Changing a nanobody against the damage-inducible protein DinB

The target, DinB from Spirochaetota (possibly one domain of it): MKLVLQRLAEYNDQAATAMLNIIAAAPADLASQDVGVYFKSIDGITEHMAWAIALWLQRYASFGSYACLAGQAIISADLQALRATIKGDRAKTIALLRETGALLSRFVAELPESEFERRVRYRSTNGQELERTLWHTIFQVLNHGTHHRGEISAILDQHGIANDFNSFVSYVS

The starting binder, a nanobody: QVQLQESGGGLVQPGGSLRLSCAASGSIFSDYNMGWYRQPPGKQREWVATINTRGRTFYADSVKGRFAISRDNAKNTVYLQMNDLKPEDTAVYYCNAGTKRERSWGQGTQVTVSS

The two are predicted to dock like this:
Amino acid sequence: MKLVLQRLAEYNDQAATAMLNIIAAAPADLASQDVGVYFKSIDGITEHMAWAIALWLQRYASFGSYACLAGQAIISADLQALRATIKGDRAKTIALLRETGALLSRFVAELPESEFERRVRYRSTNGQELERTLWHTIFQVLNHGTHHRGEISAILDQHGIANDFNSFVSYVS
Amino acid sequence: QVQLQESGGGLVQPGGSLRLSCAASGSIFSDYNMGWYRQPPGKQREWVATINTRGRTFYADSVKGRFAISRDNAKNTVYLQMNDLKPEDTAVYYCNAGTKRERSWGQGTQVTVSS
Repeated sequence: MKLVLQRLAEYNDQAATAMLNIIAAAPADLASQDVGVYFKSIDGITEHMAWAIALWLQRYASFGSYACLAGQAIISADLQALRATIKGDRAKTIALLRETGALLSRFVAELPESEFERRVRYRSTNGQELERTLWHTIFQVLNHGTHHRGEISAILDQHGIANDFNSFVSYVS
Repeated sequence: QVQLQESGGGLVQPGGSLRLSCAASGSIFSDYNMGWYRQPPGKQREWVATINTRGRTFYADSVKGRFAISRDNAKNTVYLQMNDLKPEDTAVYYCNAGTKRERSWGQGTQVTVSS
């Protein structure tokens, strides 16, 4: 279990980096255009991706004492204020997604094998108390990254912008 | 490798119109998403309009309602109809063709909107 999730976390971080390099080079007007998807634009999807990983990292820090998470500014940040800070700011959004992706990869790499099957409790964004198996939540956040990178790739395709960050085996070979 | 050649640029007065053309050769044109970009004097290249392989169009806010992108796959050509031109539309206009794997650019055509 750990090796599979560790490779997926490495892919998540590296694929997001490749995607963000393309986004950073894209014209601002193109990246902010509302294309009719739920999060509206490339920028909107990227903001959501960064915020979602930050949320999960705070949850993971609440589940136990993990050295890689201890003392990280993102663990103690006010998530509502963080969301406001990155909204409409591509450079801050890119920086946050890179920071959170790297930290998530470190967390998975340093997580002991015995922790993956542990039951964890957290509150949903709607205030519901939930209990889950830890590795299910790790897969969820990594799969969420893959989902949204797919959406961004499809938007880039509409504009003829070359992108090749969705090939898992290219990153783990 | 697709090759792109723009034409139709020139000098026009404010409120005037121009039609840009971009002829493609060397590949299957219908496989390419086509676009127009422009580089105003002293500024970075900016996106203007896109038309995908299925004919769906996208426009930058600054040109919406004034410019119309179209394609003729039988002639391997993409067009940009520019109406109600303004001095801020002055730029070198570049044709772009792309797929998931590759992007190609034309050499550009100058559009100058001036009294």

The site joins two stretches of the target. One includes helical Asp29 and Leu30 and loop residues Pro27, Gln33 and Val35. The other runs from a helix bearing Ser153, Asp157, Gln158 and His159 into a loop spanning Gly160 to Asp164.

Every structure and binding effect here is computed, not measured. Each round changes the template, the best binder so far, and is compared with it. Numbering is sequential along each chain and follows no antibody scheme.

1. The binder's Thr50, in CDR2, hydrogen-bonds to the target's His159 and rests against it. Does Thr50Val strengthen the binder's hold? No, predicted binding gets weaker, and the template stays. The variant has no reliable pose. Valine has threonine's shape without its hydroxyl, so the missing hydrogen bond is the likely cause.

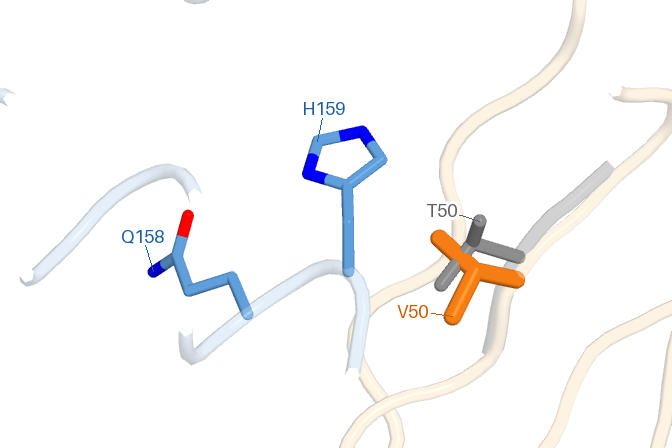
Thr50Val near the target's Gln158 and His159, with the old side chain gray, the new one orange and target residues blue. Each close-up shows one of several predicted models, with close polar atoms joined by dashes; only those that persist from model to model count as bonds in the text.

2. In CDR1, Asn33 hydrogen-bonds to the target's Asp157 backbone and leans on Gln158. In CDR3, Lys100 forms a salt bridge with the target's Asp157 and hydrogen-bonds to Ser153 and Asn163. Does Asn33Ala + Lys100Arg make the binder bind better? Yes, predicted binding goes up, and this becomes the template. Ala33 only grazes the target. Arg100 keeps the salt bridge, the Ser153 bond and a backbone bond to Asn163, and adds packing against Asp157 and Asn163. The binder's Asn52 also settles against Gln158. Arginine's broad charged tip may fit better, but neither change is tested alone.

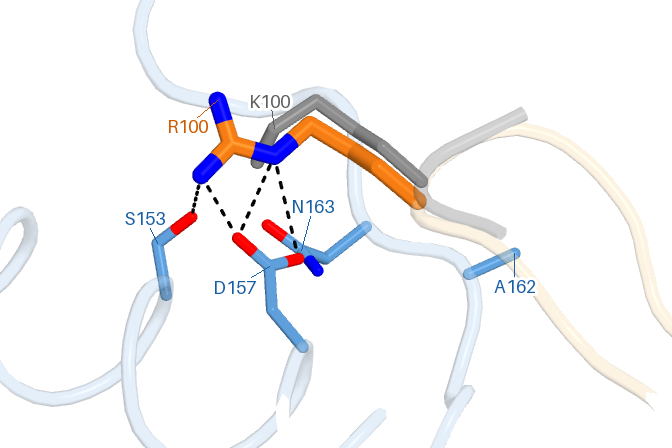
Lys100Arg near the target's Ser153, Asp157, Ala162 and Asn163.

3. Asn52, in CDR2, hydrogen-bonds to the target's Gln158, while Arg100 holds Ser153, Asp157 and Asn163. Is Asn52His + Arg100Trp likely to gain or lose affinity? It is predicted to lose a great deal, and is dropped. No dependable pose emerges. Tryptophan cannot form the salt bridge and histidine may crowd Gln158, so either could be responsible.

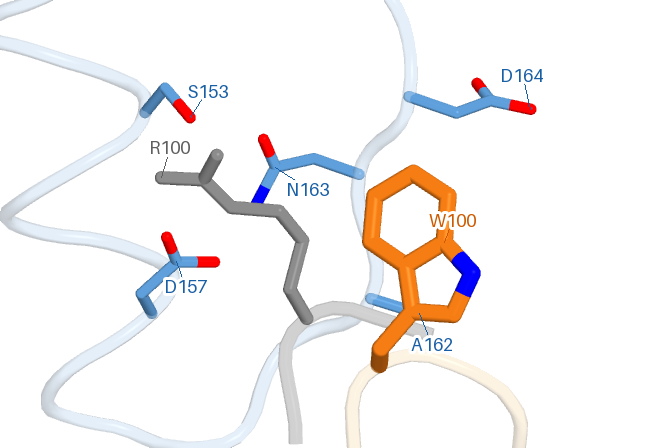
Arg100Trp near the target's Ser153, Asp157 and Ala162 to Asp164.

4. In CDR3, Gly98 brushes the target's Gly160, and Thr99 brushes Gly160 to Ala162. Does Gly98Ala + Thr99Ser disrupt association? Yes, severely in the prediction, so the template stands. The binder can no longer be placed with confidence. Such faint contacts do not explain the loss, though the loop may need glycine's flexibility or threonine's branching.

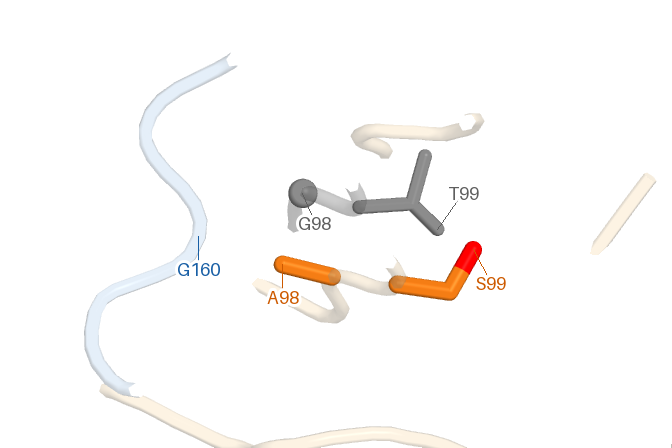
Gly98Ala + Thr99Ser near the target's Gly160.

5. Asn52 both lies against the target's Gln158 and hydrogen-bonds to it. Does Asn52Leu strengthen the hold? No, predicted binding gets far weaker, and the change is discarded. The pose becomes uncertain. Leucine is similar in size but cannot make side-chain hydrogen bonds, which suggests that the polar amide matters.

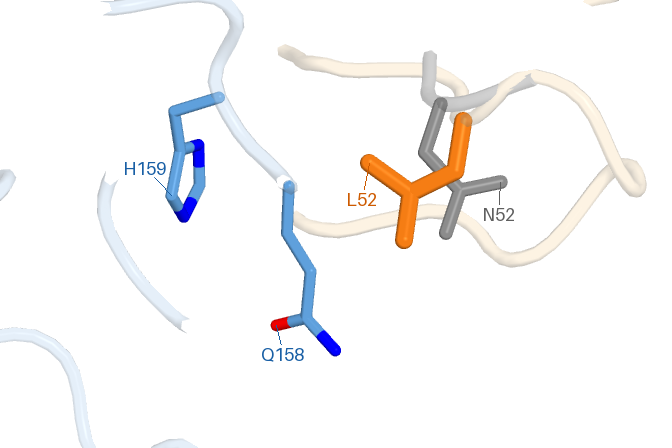
Asn52Leu near the target's Gln158 and His159.

6. Arg101, in CDR3, only skims the target's Ala162. Does Arg101Tyr improve binding? No, predicted binding stays about the same, and the template keeps arginine. Tyr101 rests on the target's Asp164, but this new contact apparently adds little.

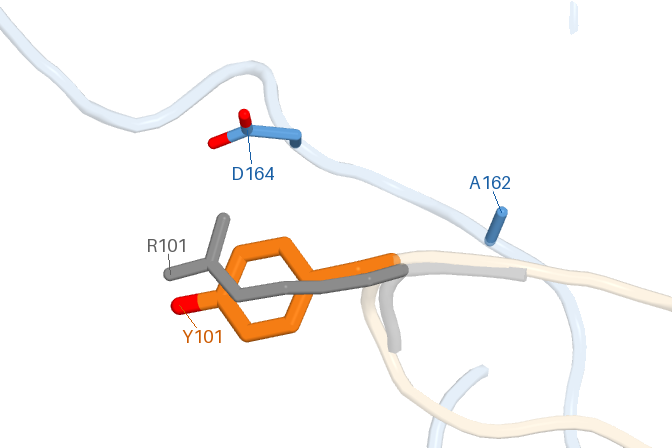
Arg101Tyr near the target's Ala162 and Asp164.

7. Arg103, in CDR3, lies across the target's Gly160 and Ile161 and hydrogen-bonds to the Gly160 backbone. Would Arg103His gain or lose affinity? A large loss is predicted, so arginine stays. The variant finds no convincing pose. Histidine is shorter and more rigid, and probably cannot reach along this target loop.

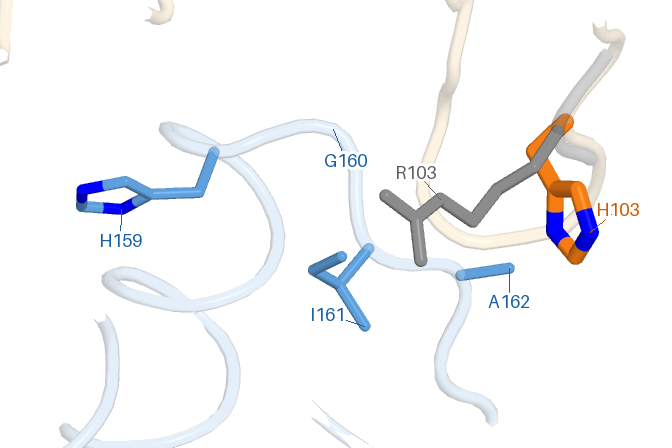
Arg103His near the target's His159 to Ala162.

8. Arg56, in CDR2, hydrogen-bonds to the target's Val35 backbone, and Gly98 sits lightly by Gly160. Does Arg56Met + Gly98Ala disrupt association? Yes, the computed association suffers badly, and neither is kept. There is no trustworthy pose. Methionine lacks arginine's hydrogen-bond donors, but Gly98Ala also appears in round 4, so the cause stays open.

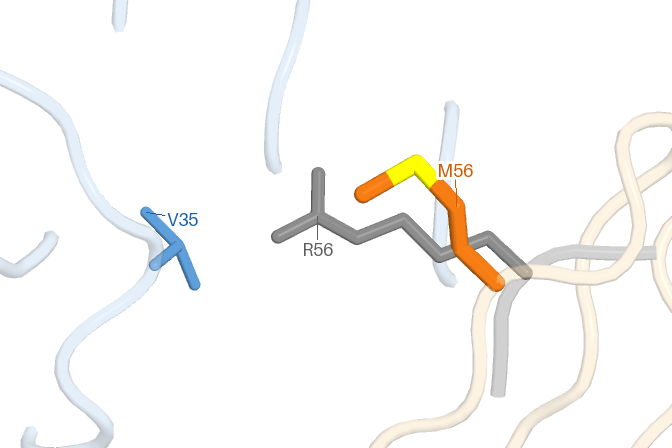
Arg56Met near the target's Val35.

9. Arg56 bonds to the target's Val35 backbone, and Arg100 pairs with its Asp157. Does Arg56Ser + Arg100Met strengthen the hold? No, modelled binding gets much weaker, and both arginines remain. The pose is again unresolved. Serine may be too short to reach Val35, and methionine has no charge to offer Asp157; their shares cannot be separated.

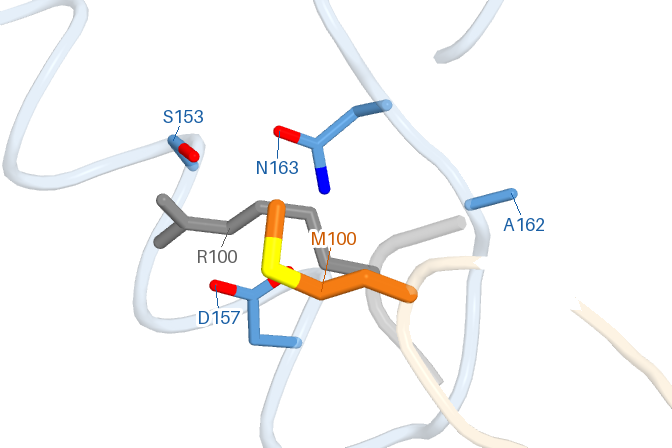
Arg100Met near the target's Ser153, Asp157, Ala162 and Asn163.

10. The same two arginines link the binder to the target's Val35, Ser153, Asp157 and Asn163. Does Arg56Leu + Arg100Asn bind better? No, it is predicted to bind far worse, and is set aside. Leu56 loses Val35 and merely grazes the target's Gln158. Asn100 keeps only the backbone bond to Asn163. Losing polar links to both stretches of the site probably explains the drop.

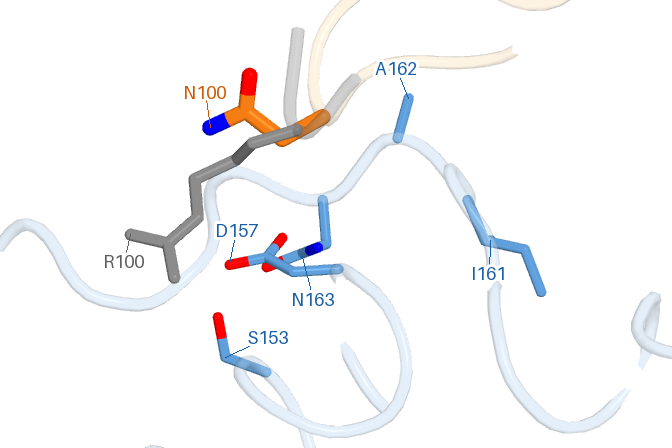
Arg100Asn near the target's Ser153, Asp157 and Ile161 to Asn163.

11. Asn52 still holds the target's Gln158 through a hydrogen bond and packing. Is Asn52Tyr likely to gain or lose affinity? It is predicted to lose heavily, leaving the template unchanged. No reliable pose is found. Together with the histidine and leucine variants, this suggests that the spot needs a side chain both compact and polar.

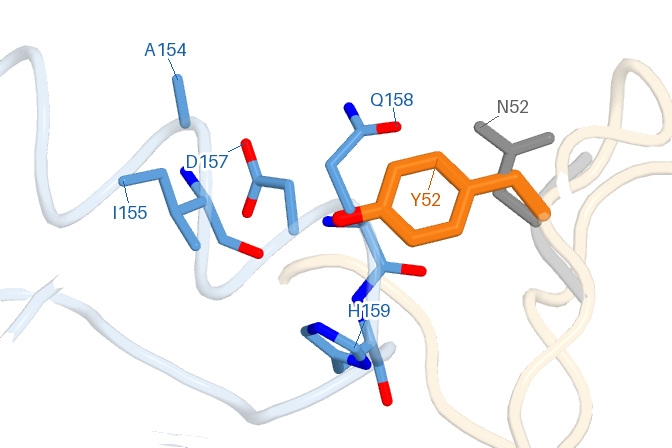
Asn52Tyr, laid onto the template's pose, near the target's Ala154, Ile155 and Asp157 to His159.

12. Thr50 sits against the target's His159 and hydrogen-bonds to it. Does Thr50Ser disrupt association? No, predicted association is promoted, and this becomes the template. Ser50 keeps both interactions, while the binder's Arg103 stops packing against the target's Gly160. The contacts do not explain the gain. Given the valine result, the hydroxyl seems important and the methyl dispensable.

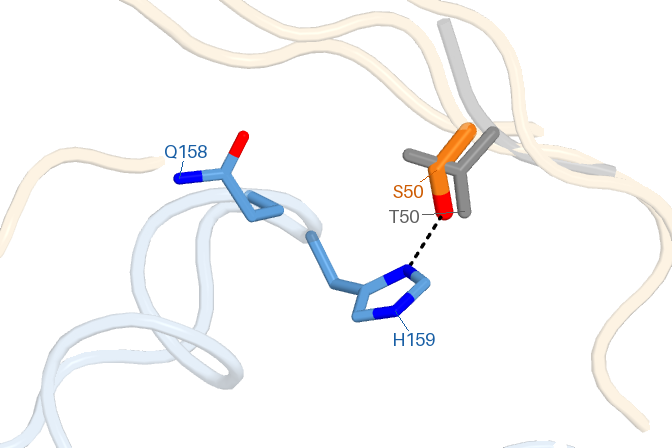
Thr50Ser near the target's Gln158 and His159.

13. Gly98 lightly touches the target's Gly160, and Arg100 engages Ser153, Asp157 and Asn163. Does Gly98Ala + Arg100Tyr strengthen the hold? No, predicted binding falls steeply, and the pair is dropped. The pose is uncertain. Tyrosine gives up the salt bridge, and alanine may strain the loop. Every variant with Gly98Ala fares badly, though each carries another change.

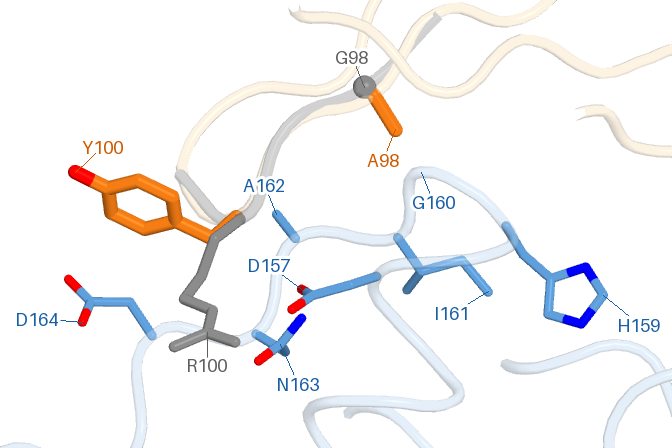
Gly98Ala + Arg100Tyr, laid onto the template's pose, near the target's Asp157 and His159 to Asp164.

14. Asn96, at the start of CDR3, makes only faint contact with the target's His159 and Gly160. Does Asn96Gln improve binding? Yes, predicted binding goes up, giving a new template. Gln96 hydrogen-bonds to the backbone of both residues. One extra methylene apparently brings the same amide group within reach.

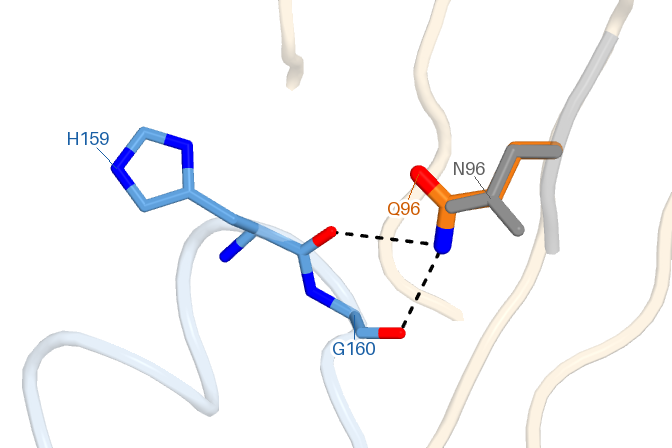
Asn96Gln near the target's His159 and Gly160.

15. Arg100 forms a salt bridge with the target's Asp157, hydrogen-bonds to Ser153, and both bonds to and rests on Asn163. Would Arg100Asn alone gain or lose affinity? A loss is predicted, so arginine stays. Asn100 makes backbone bonds with the target's Asn163 and Asp164 but loses Ser153 and Asp157. The added backbone bond seems unable to replace a long, charged side chain.

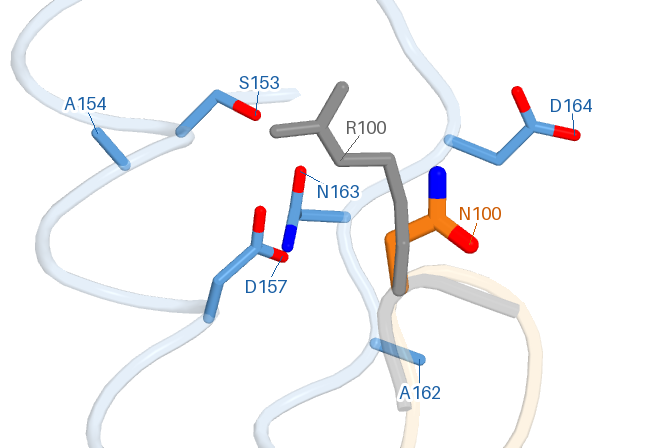
Arg100Asn near the target's Ser153, Ala154, Asp157 and Ala162 to Asp164.

16. Glu102, in CDR3, brushes the target's Gly160 and Ala162. Does Glu102Asp disrupt association? No, predicted association is essentially unaffected, and the template is retained. Asp102 brushes only Ala162. Shortening so peripheral a side chain probably costs little.

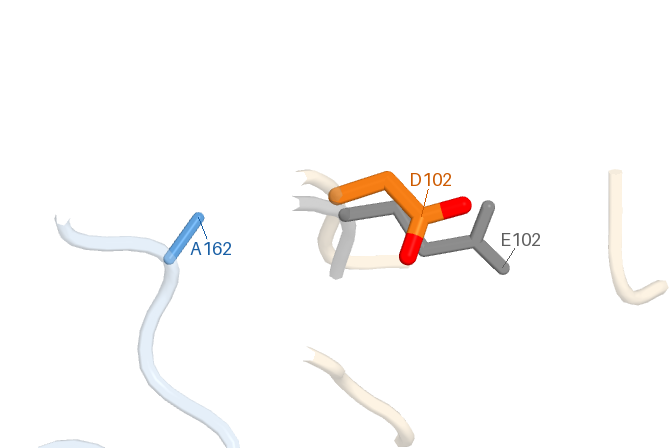
Glu102Asp near the target's Ala162.

The best design carries Asn33Ala + Thr50Ser + Asn96Gln + Lys100Arg. It has a confidently modelled interface and is predicted to bind far better than the starting nanobody.

Its sequence: QVQLQESGGGLVQPGGSLRLSCAASGSIFSDYAMGWYRQPPGKQREWVASINTRGRTFYADSVKGRFAISRDNAKNTVYLQMNDLKPEDTAVYYCQAGTRRERSWGQGTQVTVSS

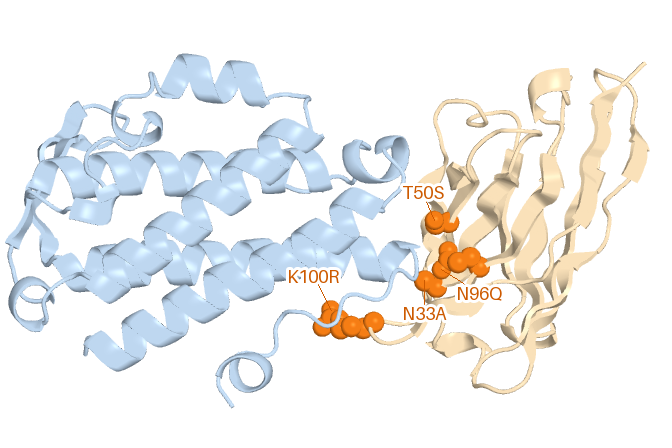
The final complex, with the target pale blue, the binder pale orange and side chains that differ from the start as orange spheres.

The predictions favor polar side chains of the right length around the end of the target's helix. On the binder, that means a small hydroxyl at position 50 for His159, asparagine at 52 for Gln158, glutamine at 96 for the His159 and Gly160 backbone, and arginine at 100 for Asp157 and Ser153. They also favor keeping Arg103 against the target's Ile161 and, less certainly, Arg56 for its Val35 backbone.

The binder's Trp47 covers the target's Pro27, Asp29, Leu30, Gln33 and His159, its Phe58 rests on Val35, Gln158 and His159, and its Tyr59 backbone bonds to Gln33. None of these three is varied.

On the binder, the predictions argue against removing the hydroxyl at 50, putting greasy or bulky residues at 52, losing the charge at 100 or placing histidine at 103. Gly98 is safest left alone, although it is never tested singly. Positions 101 and 102 tolerate the changes tried, with no predicted gain.